A small alanine near the end of a helix lay at the heart of the binding site on this target, a DUF1643 domain-containing protein from Microbacteriaceae. The binder was a helical miniprotein of 77 residues. Every structure and outcome described here came from computation, and none from an assay.

Target sequence: MTEFITATADIRGDYRYSLTRVWDETLPKLTYILLNPSTADATKLDNTLKQCVKISKFNGFGGLLILNLYAYRATEPKVMKAAADPIGPENDQFLAAATGTIVGGWGNNADFARANFVRSMHPNMKALKINGTGHPKHPLYVSETTRLIDWLPRP

Starting binder: QTLEERVMYNLAAELQAHRDKAVAKGVDPNKITYSLEDIAEIKKQTRKRLEKEGPYDEKKADEILQRWADIRLKLQQ

Predicted starting complex, target first:
Amino acid sequence: MTEFITATADIRGDYRYSLTRVWDETLPKLTYILLNPSTADATKLDNTLKQCVKISKFNGFGGLLILNLYAYRATEPKVMKAAADPIGPENDQFLAAATGTIVGGWGNNADFARANFVRSMHPNMKALKINGTGHPKHPLYVSETTRLIDWLPRP
Amino acid sequence: QTLEERVMYNLAAELQAHRDKAVAKGVDPNKITYSLEDIAEIKKQTRKRLEKEGPYDEKKADEILQRWADIRLKLQQ
């Protein structure tokens, strides 16, 4: 089991804007941009977070930051999309604040307009795999030994 | 186009300019950081872009930029 030096989340009402885990301060963090948050928080791990930790370690990172296209917390995409404001009033500022290595993994349920806007913020964003739809595959659906790839063509 | 969209598109452009300058000086793109001076300059240049596009709510734009700056500083600890 991974021991974390840092385990934080920025949750404000129905929104989780960020989630951070650090296990090795000598190595950089890997930023994931996923679809929307589910149940993980400062203390609780969900299956997505567990998989992201494994993928991050395999790719040589010492921590992770999870951001999302939509900050609204829901276990099902349809519930998130039914919210009055699925994105959240502060989410774009969190997305714009990301630096370093960034990997998209929001799956097939994203609107392309939203996904393309976020890709334009981070034109060098990587992926784990690219689905036939053109969206990046979610971390749960790849092997924990998947290498990051360049996402081409760039936006 | 909402003010929030205008601010965020222009901020993204200035962030790319900052990254390009760092890469041109040989900085590893995965190790780029932002000093307080960098953040102030990025905010300043973003406001200049907004001014060139036309009138805007300056106080609201400054609040959006300051929230980005606060978040950026928190994340790079």

That alanine was the target's A97. The binder's third helix surrounded it with W68, I71, R72 and L75, while its first helix reached the target's D92, Q93, A96 and M121. Each design was made by mutating the best design so far, initially the starting binder.

## Design 1: N30L and I71L

The binder's loop residue N30 only grazed the target's G100 and T101, while I71 packed against target residues Q93, F94 and A97. What N30L and I71L did, basically, was reduce predicted binding sharply. No reliable complex emerged. Leucine branches farther from the backbone than isoleucine and may have fitted poorly, but either mutation could have been responsible.

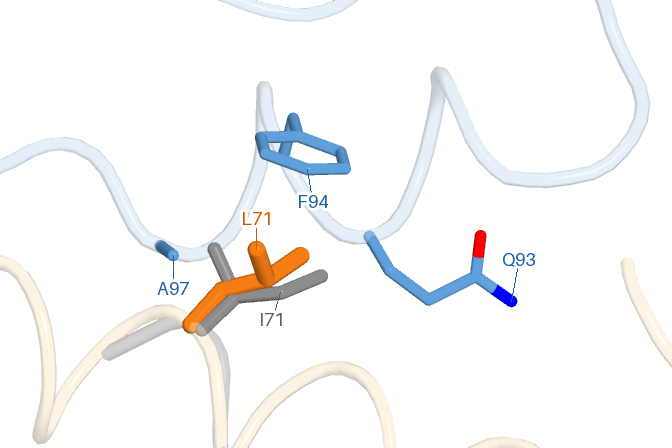
I71L overlaid on the earlier pose, with the old side chain in gray, the new one in orange, and the target's Q93, F94 and A97 in blue. The close-ups each come from a single predicted structure, whose polar contacts are dashed; the text follows the consensus of the predictions, so the two can differ.

## Design 2: A12G and I71M

In the binder's first helix, A12 brushed the target's M121, and I71 again began against the target's Q93, F94 and A97. Relative to the best design so far, A12G with I71M made the predicted interaction much weaker. The binder could not be placed with confidence. Glycine tends to destabilize helices and methionine is more flexible than isoleucine, so both may have contributed.

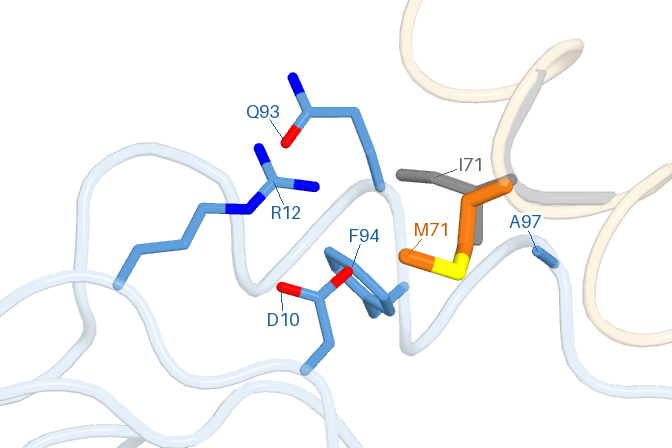
I71M overlaid on the earlier pose, near the target's Q93, F94 and A97.

## Design 3: Y34W and R67H

The binder's Y34 rested on the target's T99 from a loop, and R67 lay against the target's E90 from the third helix. The Y34W/R67H variant was predicted to bind far less strongly. Its position on the target was uncertain. Histidine is shorter than arginine and mostly neutral, so it may have suited the glutamate less well, although tryptophan's bulk could also have mattered.

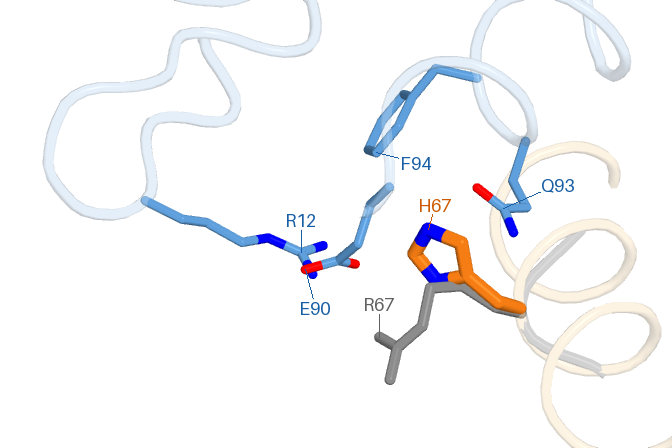
R67H overlaid on the earlier pose, near the target's R12, E90, Q93 and F94.

## Design 4: I64L, I71E and L75V

Along the third helix, I64 skimmed the target's Q93, I71 covered its Q93, F94 and A97, and L75 packed on its L65 and A97, with a backbone hydrogen bond to its K29. Together, I64L, I71E and L75V greatly reduced predicted binding. The binder moved to another pose, where E71 formed a salt bridge with the target's R114 but approached the like-charged D92, and V75 met the target's D85. Charging one hydrophobic side chain and shortening another plausibly undermined the original fit.

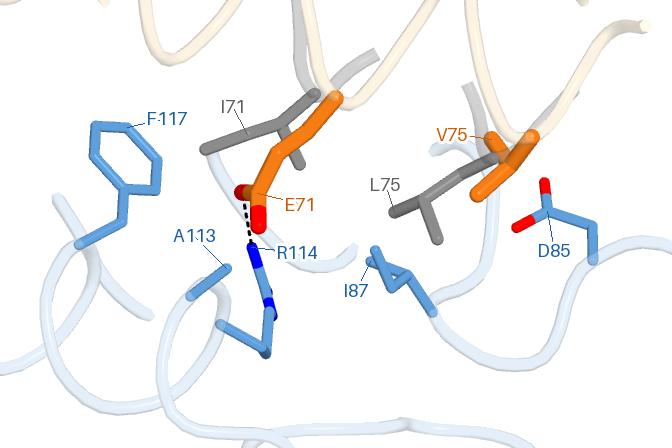
L75V and I71E, with the old binder overlaid on the new pose, near the target's D85, R114 and F117.

## Design 5: Y9K, R67A and I71L

The binder's Y9 made glancing contact with the target's F117, while R67 and I71 lay on the target helix bearing E90, Q93, F94 and A97. Compared with the best design so far, Y9K, R67A and I71L gave a far weaker predicted interaction. No dependable pose was found. I71L had now appeared in two much poorer designs, which made it suspect, though it was never tried alone.

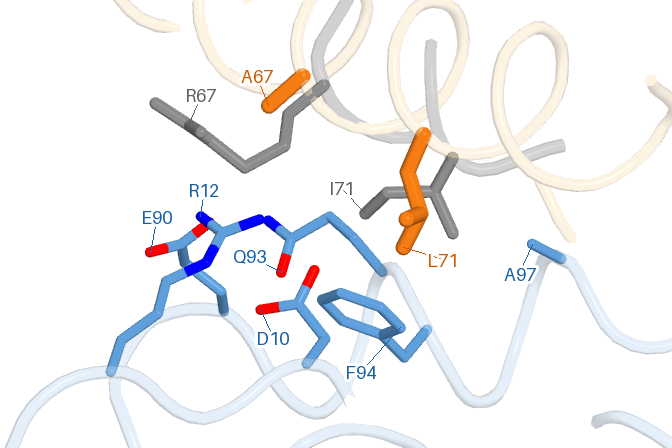
I71L and R67A overlaid on the earlier pose, near the target's E90, Q93, F94 and A97.

## Design 6: R19Y and K74Q

In the first helix, R19 donated a hydrogen bond to the backbone of the target's M121. In the third, K74 formed a salt bridge with the target's D10. The R19Y/K74Q variant was expected to bind much more strongly, and both mutations were carried forward.

Y19 packed on the target's N124, while Q74 scarcely reached D10. The binder's Q16 also gained contact with the target's P123. An aromatic ring against this loop may have been worth more than the lost polar bonds, which must compete with water, but the two mutations were not tested separately.

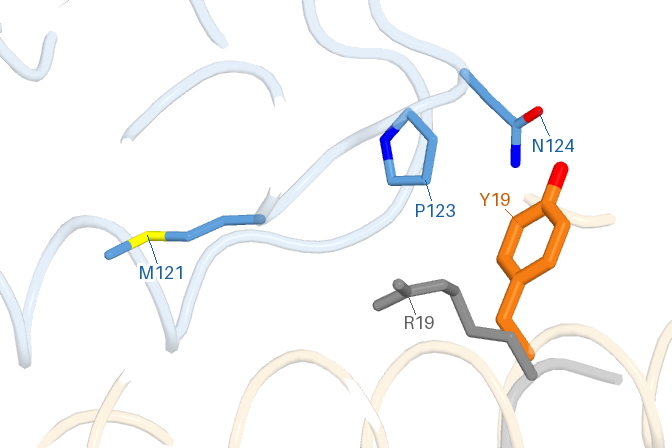
R19Y beside the target's M121, P123 and N124.

## Design 7: I64L, R72S and L75E

The binder's I64 packed on the target's Q93, R72 hydrogen-bonded to the target's T99 and A97 backbone, and L75 covered the target's L65 and A97. The effect of I64L, R72S and L75E was a steep fall in predicted binding. L64 and S72 hardly reached the target, and E75 traded leucine's packing for a salt bridge with the target's K29. The new charge pair apparently could not repay the combined losses.

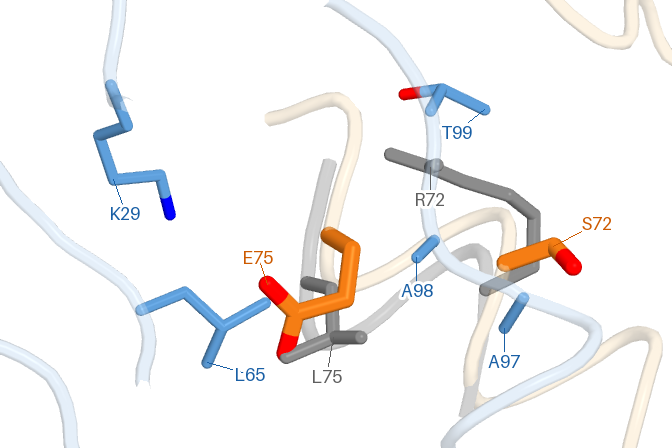
L75E and R72S near the target's K29, L65, A97 and T99.

## Design 8: I71T

Here only I71 changed, in its seat against the target's Q93, F94 and A97. Relative to the best design so far, I71T made the predicted interaction weaker. Threonine kept the same neighbors and added a hydrogen bond to Q93, but the binder's L15 and I64 lost packing elsewhere. Threonine branches like isoleucine but is smaller and polar, so nonpolar bulk seemed to matter more here than an extra hydrogen bond.

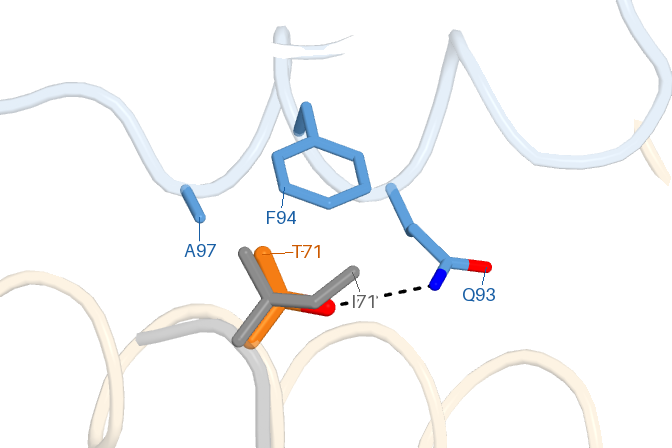
I71T against the target's Q93, F94 and A97.

## Design 9: Q16I, Y19T and R72Q

The binder's Q16 and Y19 rested on the target's P123 and N124, respectively, and R72 bonded to the target's T99 and A97 backbone. The Q16I/Y19T/R72Q variant was modelled as binding far less strongly. It had no trustworthy pose. Removing the tyrosine ring while placing two beta-branched residues, which favor helices less, in the first helix may have loosened that side of the interface.

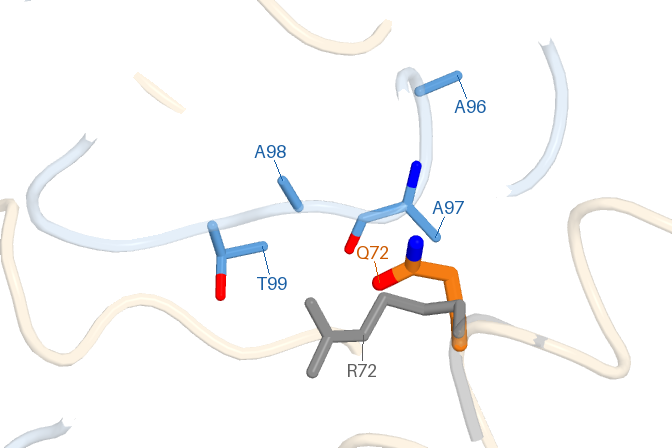
R72Q overlaid on the earlier pose, near the target's A96, A97, A98 and T99.

## Design 10: L15F, Y34W and W68F

The binder's L15 touched the target's A96, Y34 touched its T99, and W68 spread across its Q93, A96 and A97. What L15F, Y34W and W68F did was cut predicted binding severely. F15 shifted to T99, W34 stayed there, and F68 no longer covered Q93. The binder's Q16 and Y19 also lost their loop contacts. All three replacements were hydrophobic, so the likely trouble was shape.

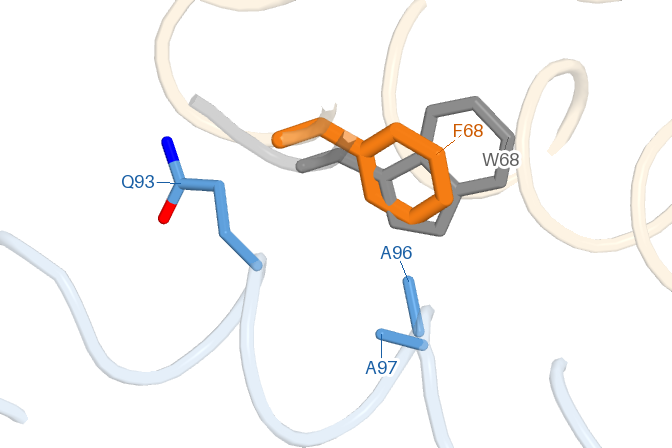
W68F over the target's Q93, A96 and A97.

## Design 11: Q16W, R72W and L75K

Q16 lay against the target's P123, while R72 and L75 flanked the target's A97, also reaching its T99 and L65, respectively. Against the best design so far, Q16W, R72W and L75K left the predicted interaction much weaker. No convincing complex formed. The tryptophans may have crowded the interface, and lysine brought charge to a nonpolar contact, but their effects could not be separated.

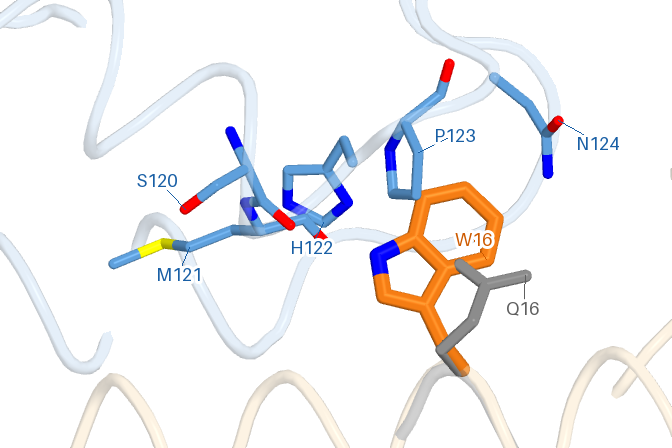
Q16W overlaid on the earlier pose, near the target's S120, M121, P123 and N124.

## Design 12: A12V

By now the binder's A12 packed on the target's M121. The A12V variant was predicted to bind more strongly and became the best design so far. Valine kept M121 and also reached the target's F117, probably filling nonpolar space that alanine had left empty. Nearby, the binder's Q16 exchanged its contact with the target's P123 for a hydrogen bond to the S120 backbone, and Y19 took up P123.

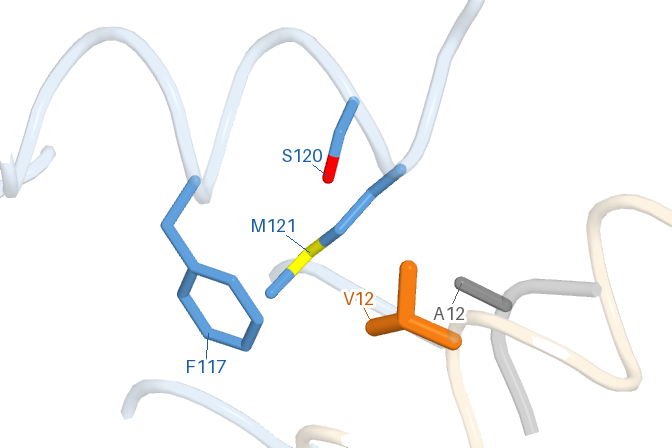
A12V beside the target's F117, S120 and M121.

## Design 13: V12T, N30A and I71M

V12 sat against the target's F117 and M121, N30 touched its T101 and hydrogen-bonded to its N124, and I71 held its usual place at the target's F94. The result of V12T, N30A and I71M was a large drop in predicted binding. The pose became unreliable. Threonine put a hydroxyl where a methyl had suited the nonpolar surface, alanine removed a bonding amide, and methionine changed the packing shape, so any of them could have contributed.

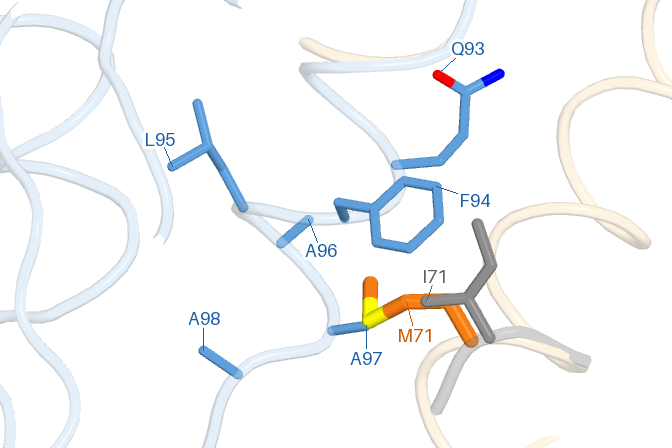
I71M overlaid on the earlier pose, near the target's Q93, F94, A96 and A97.

## Design 14: L11W and I71Q

The binder's L11 just reached the target's A96, while I71 packed on the target's Q93, F94 and A97. Relative to the best design so far, L11W and I71Q made the predicted interaction far weaker. The binder found no well-defined position. A polar amide at 71 would be expected to suit that patch poorly, though the large tryptophan may also have interfered.

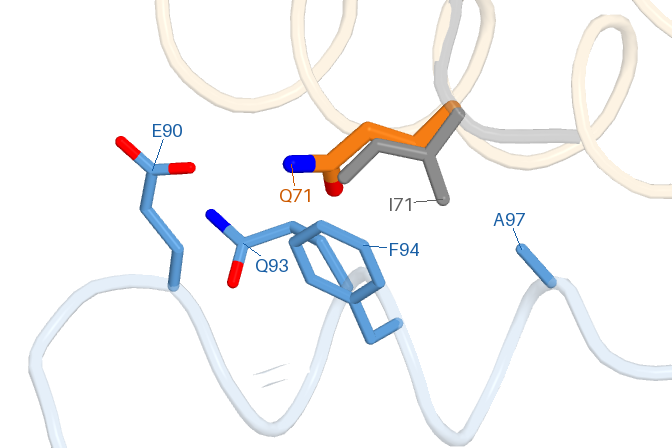
I71Q overlaid on the earlier pose, near the target's E90, Q93, F94 and A97.

## Design 15: M8Y

In the first helix, M8 lay across the target's D92 and Q93. The M8Y variant was expected to bind much less strongly. Tyrosine kept both neighbors, reached the target's A96 and M121, and hydrogen-bonded to Q93. However, the binder's V12, L15 and Q16 lost their respective contacts with the target's F117, A96 and S120. The rigid ring probably made room for itself at the expense of the rest of the helix.

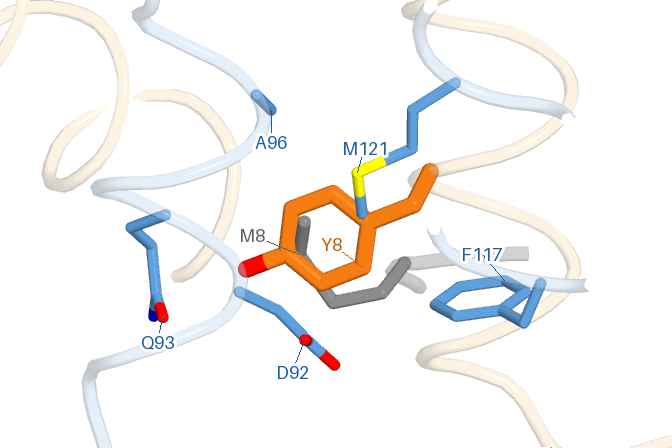
M8Y among the target's D92, Q93, A96, F117 and M121.

## Design 16: E4R, H18F and R72V

Neither E4 nor H18, in the first helix, touched the target consistently. R72 packed on the target's A97 and hydrogen-bonded to the backbone there and at A96. What E4R, H18F and R72V did together was boost predicted binding, and all three were kept.

R4 hydrogen-bonded to the target's Q93 and P89 backbone, V72 retained the packing on A97, and F18 made no lasting contact. Reversing the charge near the target's acidic D92 may have helped, but no mutation could be credited alone. Arginine's hydrogen bonds at 72 were evidently dispensable in this combination.

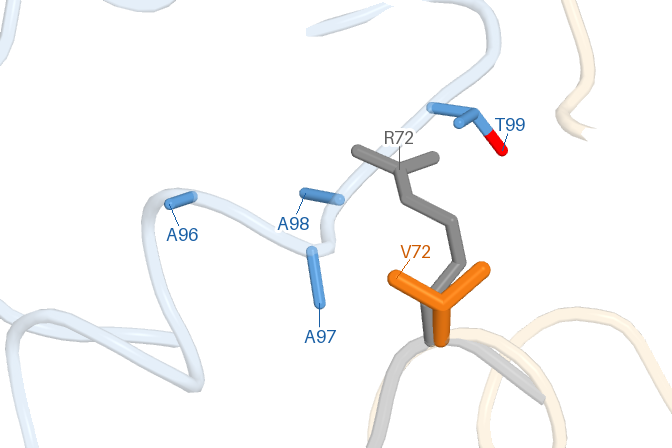
R72V near the target's A96, A97, A98 and T99.

## Design 17: R4Y, Q16E and Y19E

R4 bonded to the target's P89 and Q93, Q16 bonded to its S120 backbone, and Y19 covered its P123 and N124. Compared with the best design so far, R4Y, Q16E and Y19E weakened the predicted interaction greatly. The binder adopted a different pose, with Y4 on the target's L27, P28 and G60 and both glutamates at the target's R147. Altering contacts at both ends of the first helix probably cost it the original site.

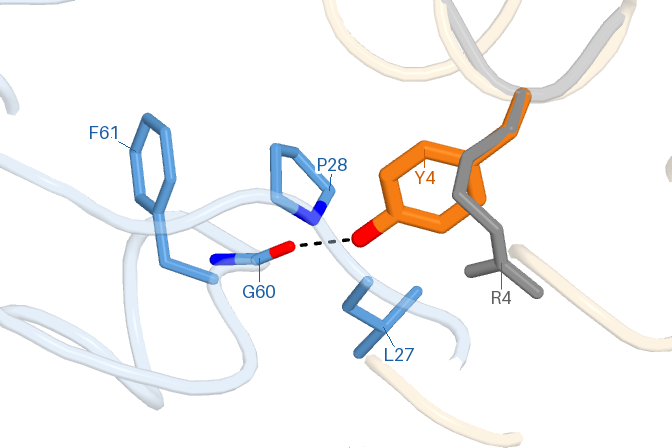
R4Y, with the old binder overlaid on the new pose, near the target's L27, P28, G60 and F61.

## Design 18: R4H

This mutation changed only R4, the hydrogen-bond donor to the target's Q93 and P89 backbone. The R4H variant was predicted to bind about as strongly, and arginine was retained. Histidine bonded to the target's D92 instead, suggesting that this position could use different polar partners and did not require arginine's length.

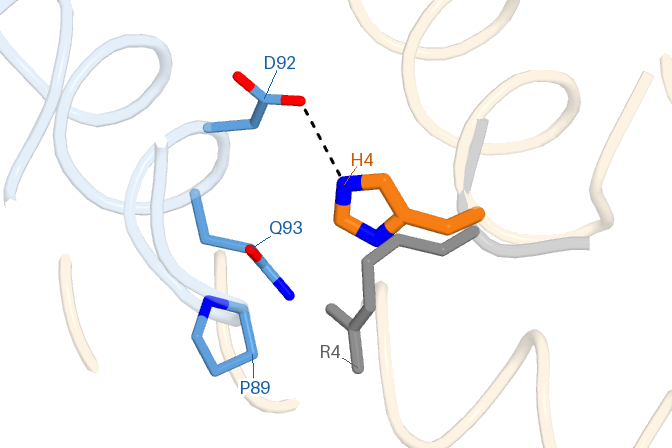
R4H beside the target's P89, D92 and Q93.

## Design 19: R4D and I71R

R4 began with its bonds to the target's P89 and Q93, and I71 with its packing on the target's Q93, F94 and A97. What R4D and I71R did was lower predicted binding drastically. In a changed pose, D4 only brushed the target's A113, while R71 lay on the target's F117 and formed a salt bridge with its D92. Aspartate may have been repelled by the acidic patch, and arginine was probably too long and polar for isoleucine's place.

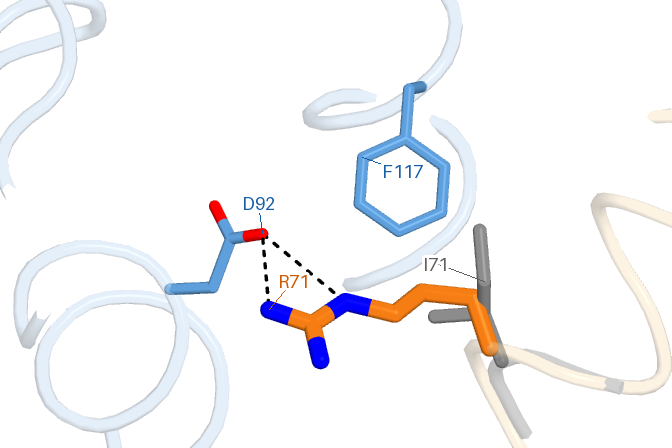
I71R, with the old binder overlaid on the new pose, near the target's D92 and F117.

## What the target wanted

The best design overall was design 16, carrying E4R, A12V, H18F, R19Y, R72V and K74Q. Its interface was modelled with confidence, and its predicted binding was far stronger than that of the starting binder.

Final binder: QTLRERVMYNLVAELQAFYDKAVAKGVDPNKITYSLEDIAEIKKQTRKRLEKEGPYDEKKADEILQRWADIVLQLQQ

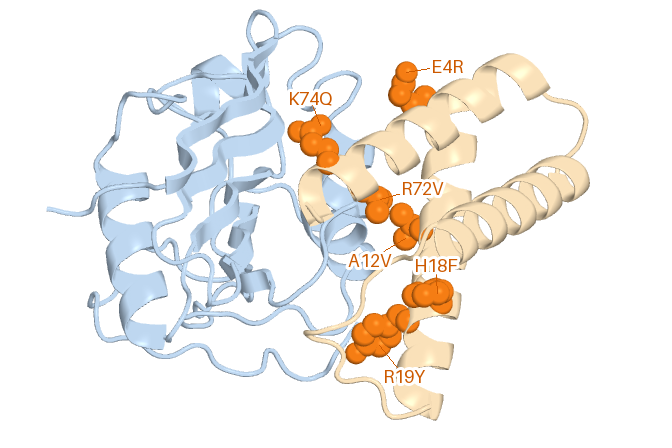
The final complex, with the target in pale blue, the binder in pale orange, and side chains that differ from the start as orange spheres.

The predictions favored a close-fitting hydrophobic cover over the target's A96 and A97, supplied by the binder's L15, W68, I71, V72 and L75. Isoleucine was preferred at 71: every design that replaced it fared worse, although only threonine was tested alone. The evidence for W68 and L75 came from combined mutations and was less direct.

Along the binder's first helix, the predictions favored flexible methionine over tyrosine at 8, and valine over alanine at 12, against the target's F117 and M121. Tyrosine at 19, lying on the target's P123 and N124, arrived as part of the largest gain. At 4, arginine and histidine served about equally as hydrogen-bonding partners for the target's P89 to Q93 stretch.

The predictions argued against charged or polar side chains at binder positions 71 and 75, and against large rings that displaced neighboring contacts. A new salt bridge or hydrogen bond did not rescue designs that gave up the hydrophobic fit.